# Fitting a helical minibinder to an NlpC/P60 domain

The site on this NlpC/P60 domain-containing protein from Nitrosomonadales poses a mixed chemical problem. Built largely from loops, it sets tyrosine rings and a leucine among serines and charged side chains. A binder must cover the nonpolar surfaces while compensating polar groups for the water they lose.

Target sequence: MNRILLLSILLLSACASVHKDVRAPVSDAPGNDVTSYARSLIGTPYKYGGNSPHGGFDCSGFVDHVYRHTLGVDLPRSSDKISRFGRPVSAGHLRPGDLVFFNTLRRKYSHVGIYLGGDQFIHAPSSGGRVRIENMREPYWEKRYNGARRITSSG

Starting minibinder, 71 residues: MLLKTKLAMKEEKDALDKQYEILDAYYRKNFSKENPTEEGSVVYVTLERMDMAIAYMEHSMEKMKKIIDAQ

Predicted complex (target, then binder):
């Protein structure tokens, strides 16, 4: 039930609608649901093969969980397979929610995170770590960057 | 002094690099995230840590080379 859809039902000429010029802040900034939910998982421990907030995440399990719970999209289990999902996005056109990929095991697309804007991404790093934000300009990540994908709702 | 250090670090990096490839082959033959095991987890994390260590050595050697070449 979308408030926008409800508003589009009425084509009365207008806007004789009352009292919406008041300062009722429509200050529910529409969050990017993907990035907002991903941020809420910061601190979740890494778990090899993990895909849940209770049990912990690996990199692809984190991304799959976020997309499943926000957009209802099921992603493949591995970062390599996820790298073929959606459409490619060039580095100059990244948007919050895009998937970003890194070569951390000497194979293309061996690691995945979620772009947040501002050269930042959120991911589930290896054991000993937890879901956290990192900077794509850090030498380790910058050298290993190998593309991005934008996931569209498959409906 | 920097040249000797850089060359010694290259030897250590190359040795670690060979061990990485051996362990990575073992990982690929025996483990996957779809069927996670405790051994698979230890091997996978070890590979990631080795890759980071190798990358740090490479980055340091690049900085040393830049200084050496400027002399």
């Amino acid at each position: 039930m979308n408030r926008i859809l409800l508003l589009s039902i009425l084509l009365l000429s207008a806007c004789a609608s009352v009292h919406k010029d008041v300062r009722a802040p429509v200050s529910d900034a529409p969050g990017n649901d993907v990035t907002s939910y991903a941020r809420s998982l910061i601190g979740t421990p890494y778990k090899y093969g993990g895909n849940s907030p209770h049990g912990g995440f690996d990199c692809s399990g984190f991304v799959d969980h976020v997309y499943r719970h926000t957009l209802g999209v099921d992603l493949p289990r591995s970062s390599d397979k996820i790298s073929r999902f959606g459409r490619p996005v060039s580095a100059g056109h990244l948007r919050p929610g895009d998937l970003v990929f890194f070569n951390t095991l000497r194979r293309k697309y061996s690691h995945v995170g979620i772009y947040l804007g501002g050269d930042q991404f959120i991911h589930a790093p290896s054991s000993g770590g937890r879901v956290r934000i990192e900077n794509m300009r850090e030498p380790y990540w910058e050298k290993r960057y190998n593309g991005a994908r934008r996931i569209t709702s498959s409906g | 002094m920097l040249l000797k250090t850089k060359l010694a670090m290259k030897e250590e990096k190359d040795a670690l690099d060979k061990q990485y490839e051996i362990l990575d082959a073992y990982y690929r033959k025996n483990f996957s995230k779809e069927n996670p095991t405790e051994e698979g987890s230890v091997v996978y994390v070890t590979l990631e840590r080795m890759d980071m260590a190798i990358a740090y050595m490479e980055h340091s050697m690049e900085k040393m080379k830049k200084i050496i070449d400027a002399q």

Nothing here is measured in a laboratory: the structures are predicted, and each effect is judged by a computed score for the interface. The binder meets the site with two helices and their connecting loop. Each step alters the working design, meaning the best so far, and is compared with it.

## Step 1: K33D

Aspartate replaces the binder's loop residue K33, which rests against target Y48 and forms a salt bridge with target D58. The variant is inferior by the score. It has no reliable predicted pose, plausibly because an attraction to D58 becomes a repulsion.

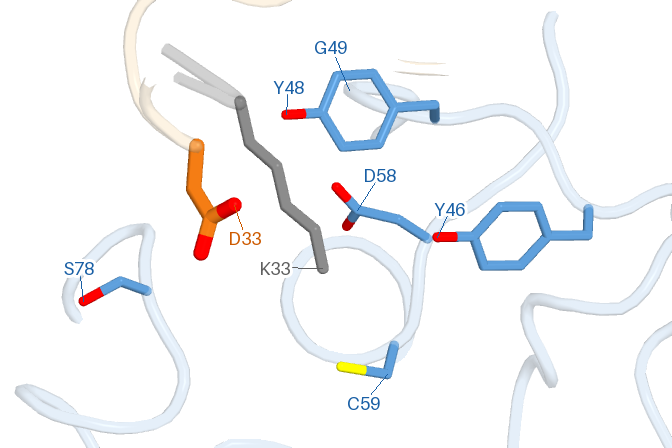
K33D near target Y48 and D58, with the old side chain gray, the new one orange and target residues blue. These views use one predicted model apiece and draw its polar contacts as dashes; some don't hold up in repeat predictions, and the text doesn't count them.

## Step 2: T37V+S41W

Binder T37, in the loop, grazes target Y48, while S41 in helix 2 lies against it. With valine and tryptophan in their places, the design is inferior by the score and cannot be placed confidently. Tryptophan may crowd Y48, although the loss of threonine's hydroxyl could also matter.

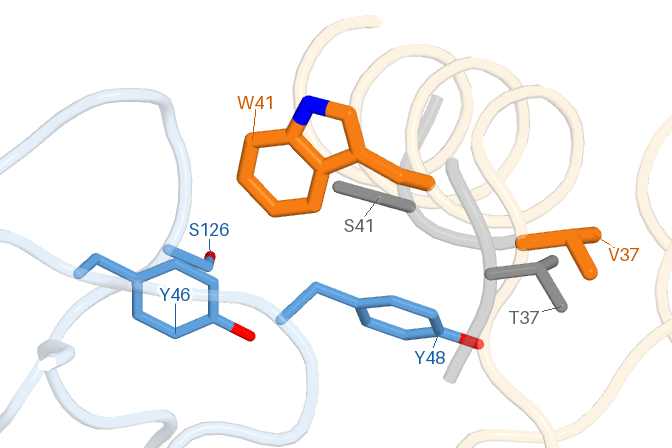
T37V+S41W with target Y46, Y48 and S126.

## Step 3: G40W+A55E

Two small residues of helix 2 grow: G40, at the edge of target Y48, and A55, which sits against target Y140. The score rates this pair inferior, and its position on the target is uncertain. Either bulk near Y48 or a charge pressed against Y140 could be responsible.

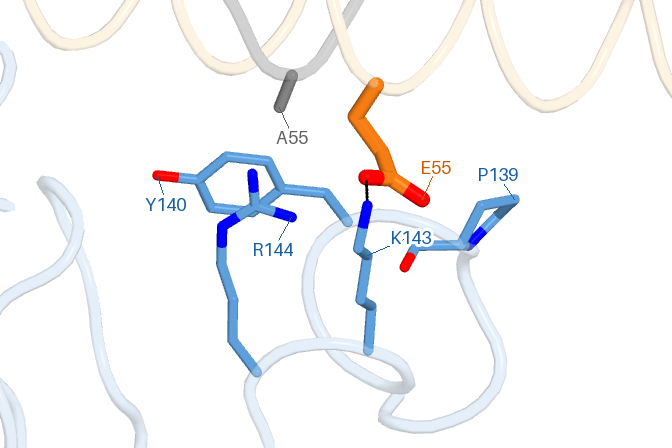
A55E with target P139, Y140, K143 and R144.

## Step 4: D24K

This change reverses the charge of D24 in helix 1, which only brushes target R107. The result is inferior by the score. No dependable pose emerges, perhaps because lysine is repelled by target R106 and R107.

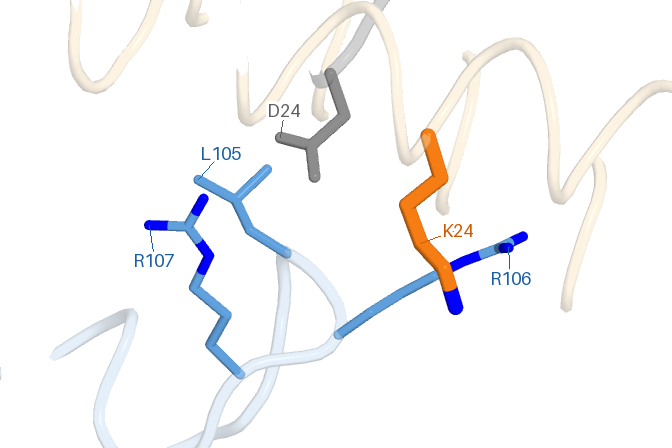
D24K laid onto the earlier design's pose, beside target L105, R106 and R107.

## Step 5: Y20W+M52L

Binder Y20 hydrogen-bonds to the backbone of target L105 and leans on target R106, while binder M52 covers target Y140. Substituting tryptophan and leucine proves inferior by the score, leaving the complex poorly defined. The larger ring or the branched leucine may fit badly, but their effects cannot be separated.

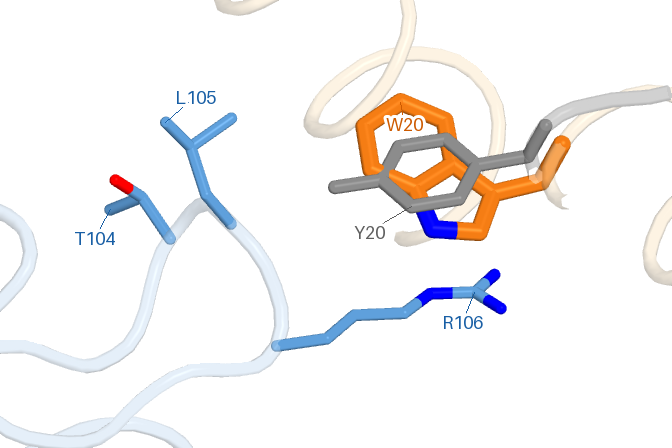
Y20W superimposed on the earlier design's pose, with target T104, L105 and R106.

## Step 6: H59I

Isoleucine replaces H59, which meets target P139 from helix 2. The two designs are comparable by the score, so histidine stays. I59 keeps the contact, and binder K33 gains a hydrogen bond to target Y46. The proline apparently accepts an aliphatic neighbor as readily as a ring.

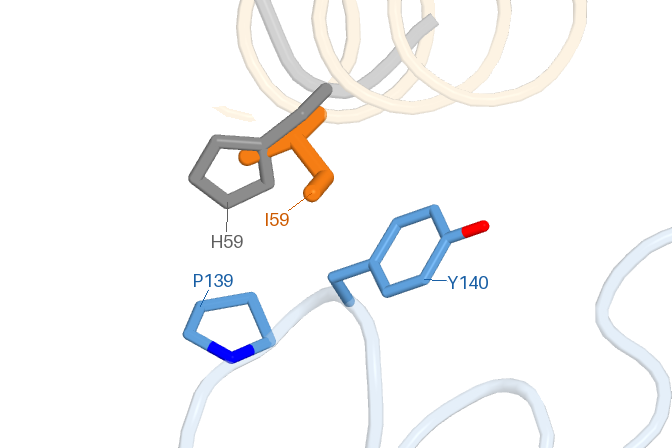
H59I beside target P139 and Y140.

## Step 7: Y44H

Binder Y44, which touches both Y48 and L105 of the target, becomes histidine. The score is essentially unchanged, and the change is not kept. H44 reaches both partners, suggesting that a smaller ring suffices. Elsewhere, binder E48 moves a hydrogen bond from target S126 to S127, and binder M52 and H59 lose their packing.

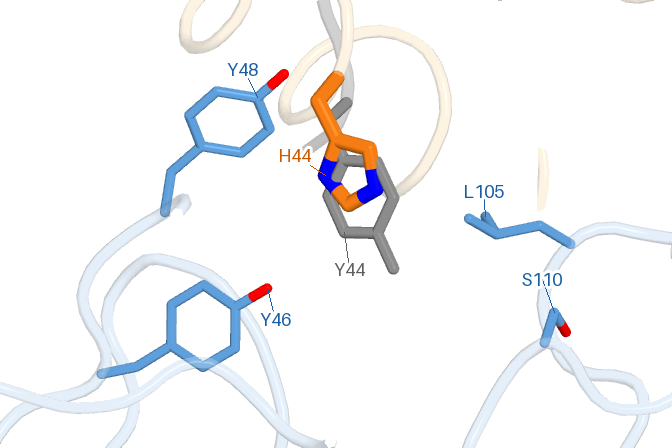
Y44H with target Y46, Y48, L105 and S110.

## Step 8: R28M+D51E

Binder R28 lies against target R107 despite their like charges. Binder D51 pairs with target R106 and R144 and hydrogen-bonds to target Y140. Methionine and glutamate give a roughly equivalent score and are not adopted.

M28 still contacts R107 and E51 keeps both salt bridges, but the Y140 hydrogen bond disappears, as does the one from binder E48 to target S126. These losses may offset the relief of repulsion.

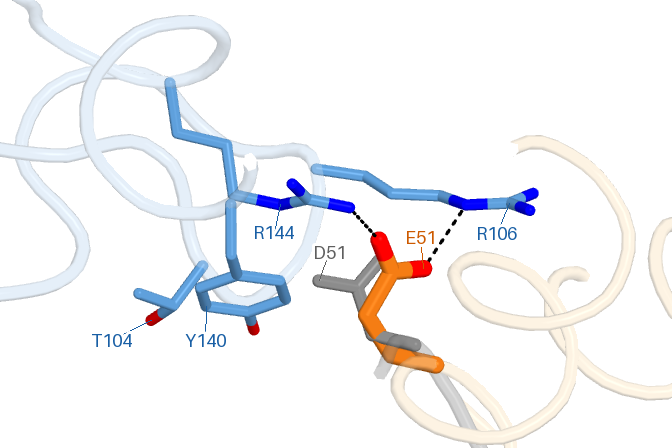
D51E among target T104, R106, Y140 and R144.

## Step 9: E34R+E58L

The binder gives up two acids: loop residue E34, which has no lasting target contact, and E58, which forms a salt bridge with target K143. By the score, this variant is inferior, and its placement is unreliable. Losing that bridge or adding positive charge near a basic surface might explain it.

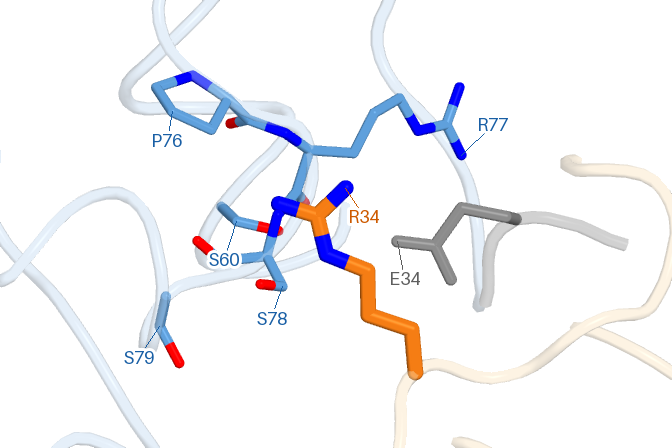
E34R laid onto the earlier design's pose, near target P76, R77 and S78.

## Step 10: D24Y+G40I

Binder D24 and G40, in marginal contact with target R107 and Y48 respectively, become tyrosine and isoleucine. The combination is inferior by the score and yields no convincing pose. As in steps 3 and 4, removing the acid or enlarging the glycine could be the cause.

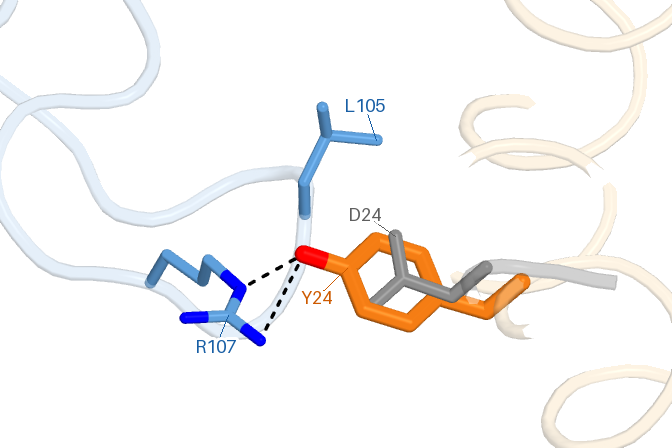
D24Y with target L105 and R107.

## Step 11: K33Y+P36V

Both changes fall in the binder's loop, where K33 and P36 contact target Y48 and K33 also pairs with target D58. The outcome is inferior by the score, with no trustworthy arrangement of the chains. Tyrosine cannot preserve the salt bridge, and removing proline may loosen the loop.

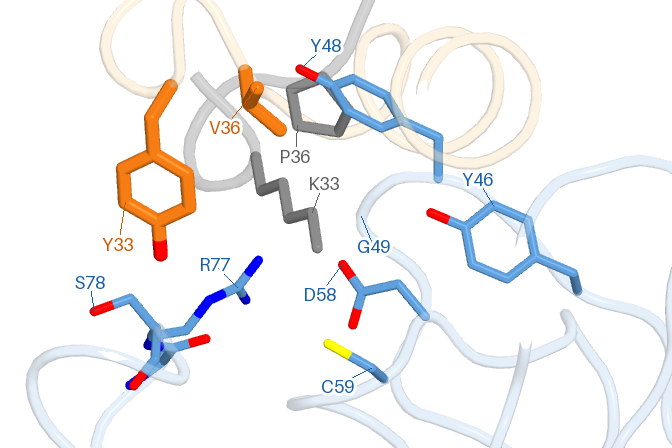
K33Y+P36V overlaid on the earlier design's pose, with target Y46, Y48, G49 and D58.

## Step 12: Y27D+R49K

Binder Y27 packs against target Y48 and hydrogen-bonds to it, while binder R49 bonds to the backbone of target S127. Aspartate and lysine leave the score about level, so the starting sequence remains the working design.

D27 now pairs with target R107, K49 has no persistent partner, and binder D51 meets target L105. The gains may be cancelled by the lost contacts, which also include salt bridges to target K143 and R144 and a hydrogen bond to target S126.

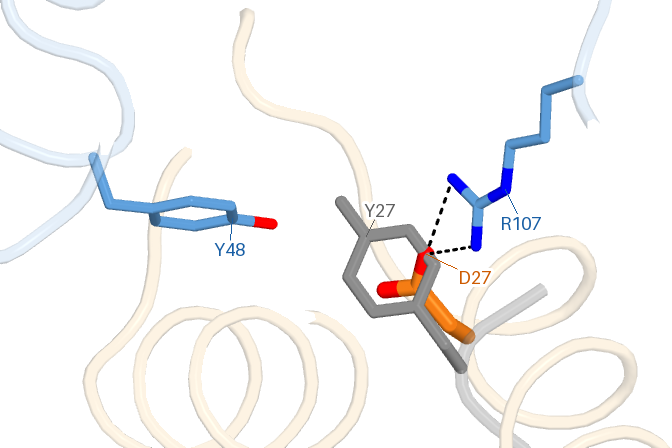
Y27D with target Y48 and R107.

## Step 13: Y20F+E39K

Binder Y20, which rests on target R106, loses the hydroxyl that bonds to the backbone of target L105. Binder E39, without a stable target contact, reverses charge. The pair is superior by the score and enters the working design.

The pose shifts, with F20 against both L105 and R106 and K39 still unengaged. Binder D51 trades its salt bridges for a hydrogen bond to the L105 backbone, binder K33 bonds to target Y46, and binder E48 switches a bond from target S126 to S127. A less polar ring may suit the leucine, but neither change is tested alone.

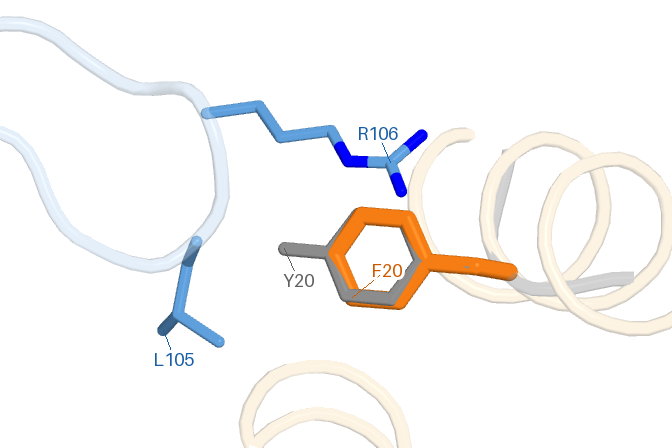
Y20F beside target L105 and R106, with the old binder laid onto the new pose.

## Step 14: E48S

Serine replaces E48 in helix 2, which touches target S126 and hydrogen-bonds to the side chain and backbone of target S127. This design is far superior by the score and is carried forward.

S48 bonds to the S126 backbone and nestles against both serines. Binder R49 and D51 gain packing on target S127 and Y140 respectively. Binder K33 gains a backbone hydrogen bond to target Y48, although the loop gives up some contacts with target Y46, D58 and R77. A short, neutral side chain probably lets the helix settle more snugly against the target's serine loop.

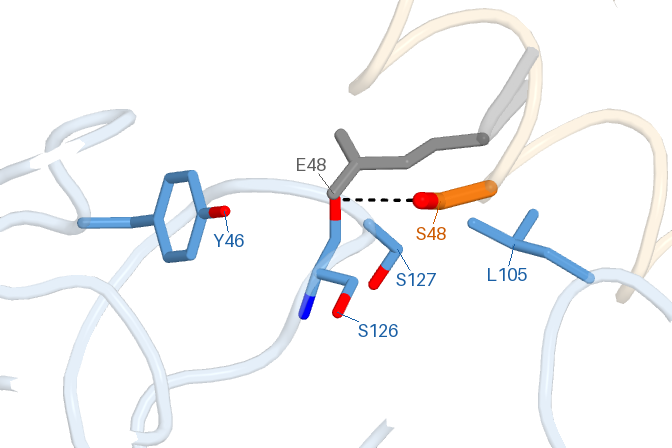
E48S with target Y46, L105, S126 and S127.

## Step 15: E11K

Lysine replaces E11, a helix 1 residue with no sustained target contact. The score hardly moves, and glutamate is retained. K11 also finds no partner, so this position is probably too remote for its charge to matter.

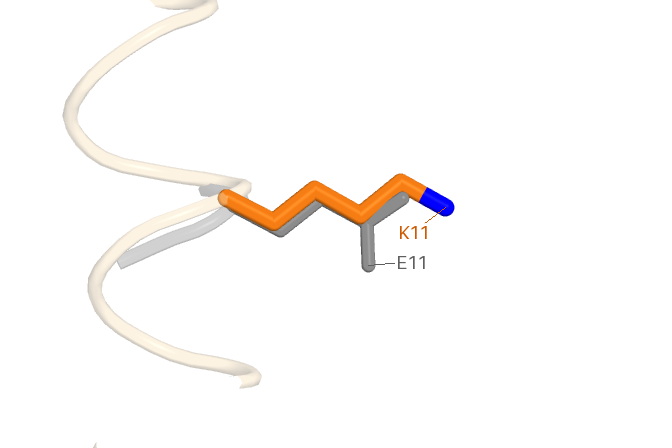
E11K, with no target residue near enough to draw.

## Step 16: S48W

Binder S48, packed against target S126 and S127 and bonded to the S126 backbone, becomes tryptophan. The variant is inferior by the score, so serine stays.

W48 reaches target T104, L105, H111, Y140 and W141 and hydrogen-bonds to S126, yet binder P36 and R49 lose their packing on target G49 and S127 respectively. The large ring may disturb the seating of the helix, in which case its wider reach comes at the expense of fit.

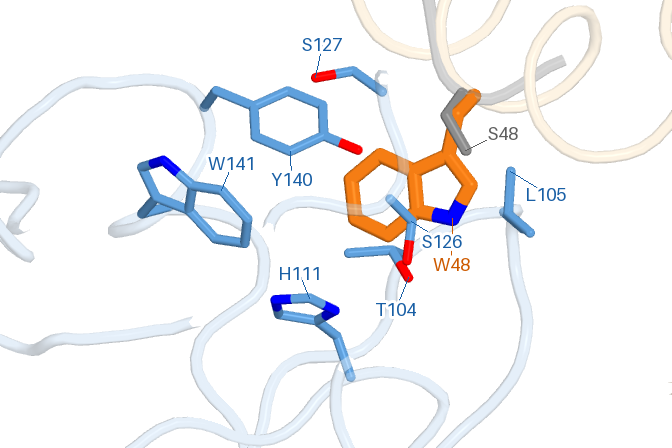
S48W among target T104, L105, H111, S126, Y140 and W141.

## Step 17: R49Y

Tyrosine replaces binder R49, which lies along target S127 and bonds to its backbone. The score marks this change as inferior, and it is dropped. Y49 preserves both interactions, and binder Y44 gains contact with target S126. However, binder S48 bonds to the side chain of S126 instead of its backbone, and the binder's loop loses its backbone bond to target Y48 and its packing on target G49. The cost may therefore be indirect.

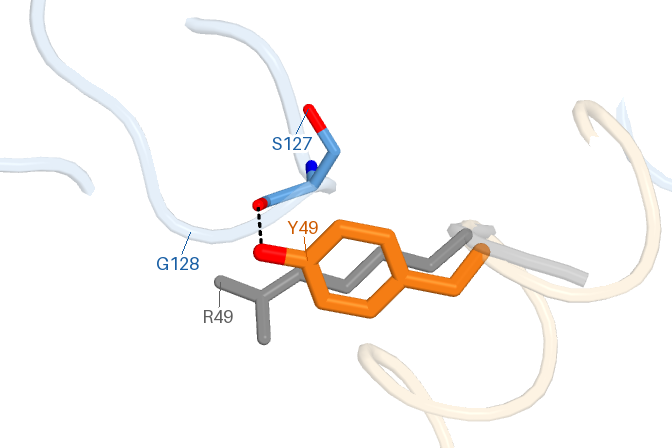
R49Y beside target S127 and G128.

## Step 18: T37S+Y56K

Binder T37, which skims target Y48, becomes serine, and binder Y56, which has no regular target contact, becomes lysine. Together they are superior by the score, and both are kept. Neither new residue engages the target more than before, and binder P36 loses contact with target G49. The contacts do not explain this gain.

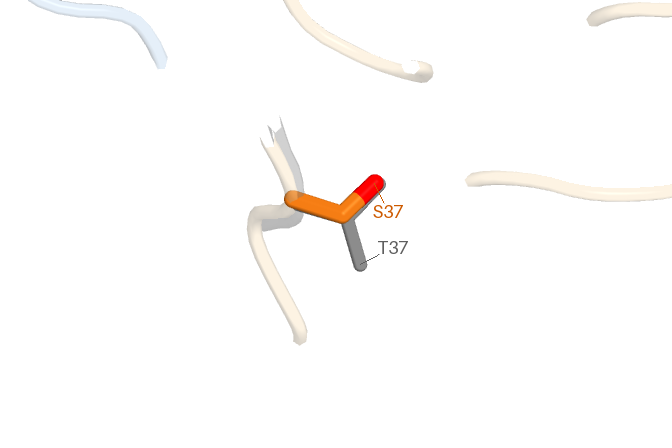
T37S, with no target residue close enough to show.

## Step 19: D17P

Proline replaces D17 in helix 1, a salt-bridge partner of target R106. The design is inferior by the score, and aspartate remains. P17 scarcely reaches R106. The lost charge pair is a likely cause, and proline, lacking a backbone amide hydrogen, may also distort the helix.

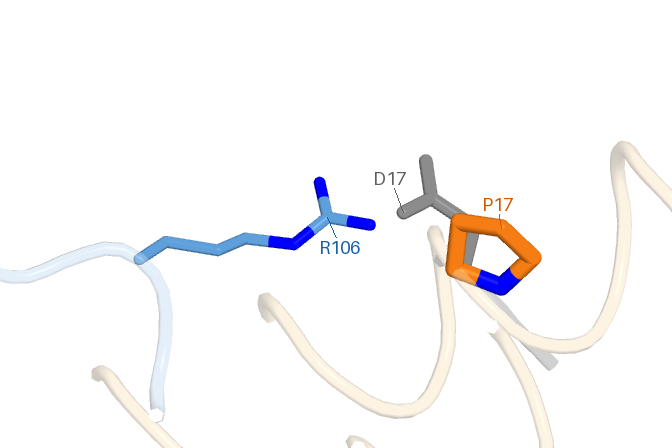
D17P beside target R106.

## The combined design: Y20F+T37S+E39K+E48S+Y56K

The best design overall carries the changes from steps 13, 14 and 18. It is far superior to the start by the score, and its interface is predicted with confidence.

Final sequence: MLLKTKLAMKEEKDALDKQFEILDAYYRKNFSKENPSEKGSVVYVTLSRMDMAIAKMEHSMEKMKKIIDAQ

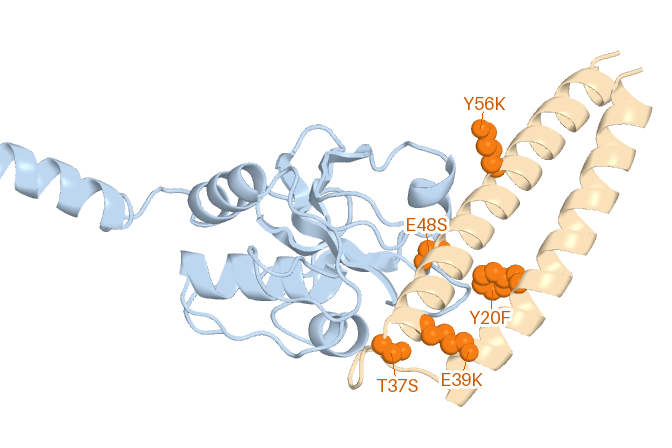
The whole final complex, with the target pale blue, the binder pale orange and side chains that differ from the start as orange spheres.

## What the predictions favor

The clearest predicted preference is for a small polar residue at binder position 48, facing target S126 and S127, where serine outperforms both glutamate and tryptophan. Beside it, arginine is preferred to tyrosine at position 49.

Along helix 1, the predictions favor acids facing target R106 and R107, supplied by binder D17, E21 and D24, with F20 covering target L105. The support for F20 is shared with K39, just as S37 and K56 are supported only as a pair.

Target Y48 is surrounded by binder Y27, K33, P36, S41 and Y44, and a positive charge at position 33 appears important for pairing with target D58. Further along helix 2, binder D51, M52 and A55 cover target Y140, while binder D51, E58 and E62 offer acids to target R144 and K143. Positions 11, 44 and 59 tolerate the replacements tried.

The predictions argue against charge reversal at binder positions 24 and 33, proline at 17 and a long or bulky side chain at 48. They also disfavor large residues at 40 and 41, tryptophan at 20 and glutamate at 55, although that evidence comes only from paired changes.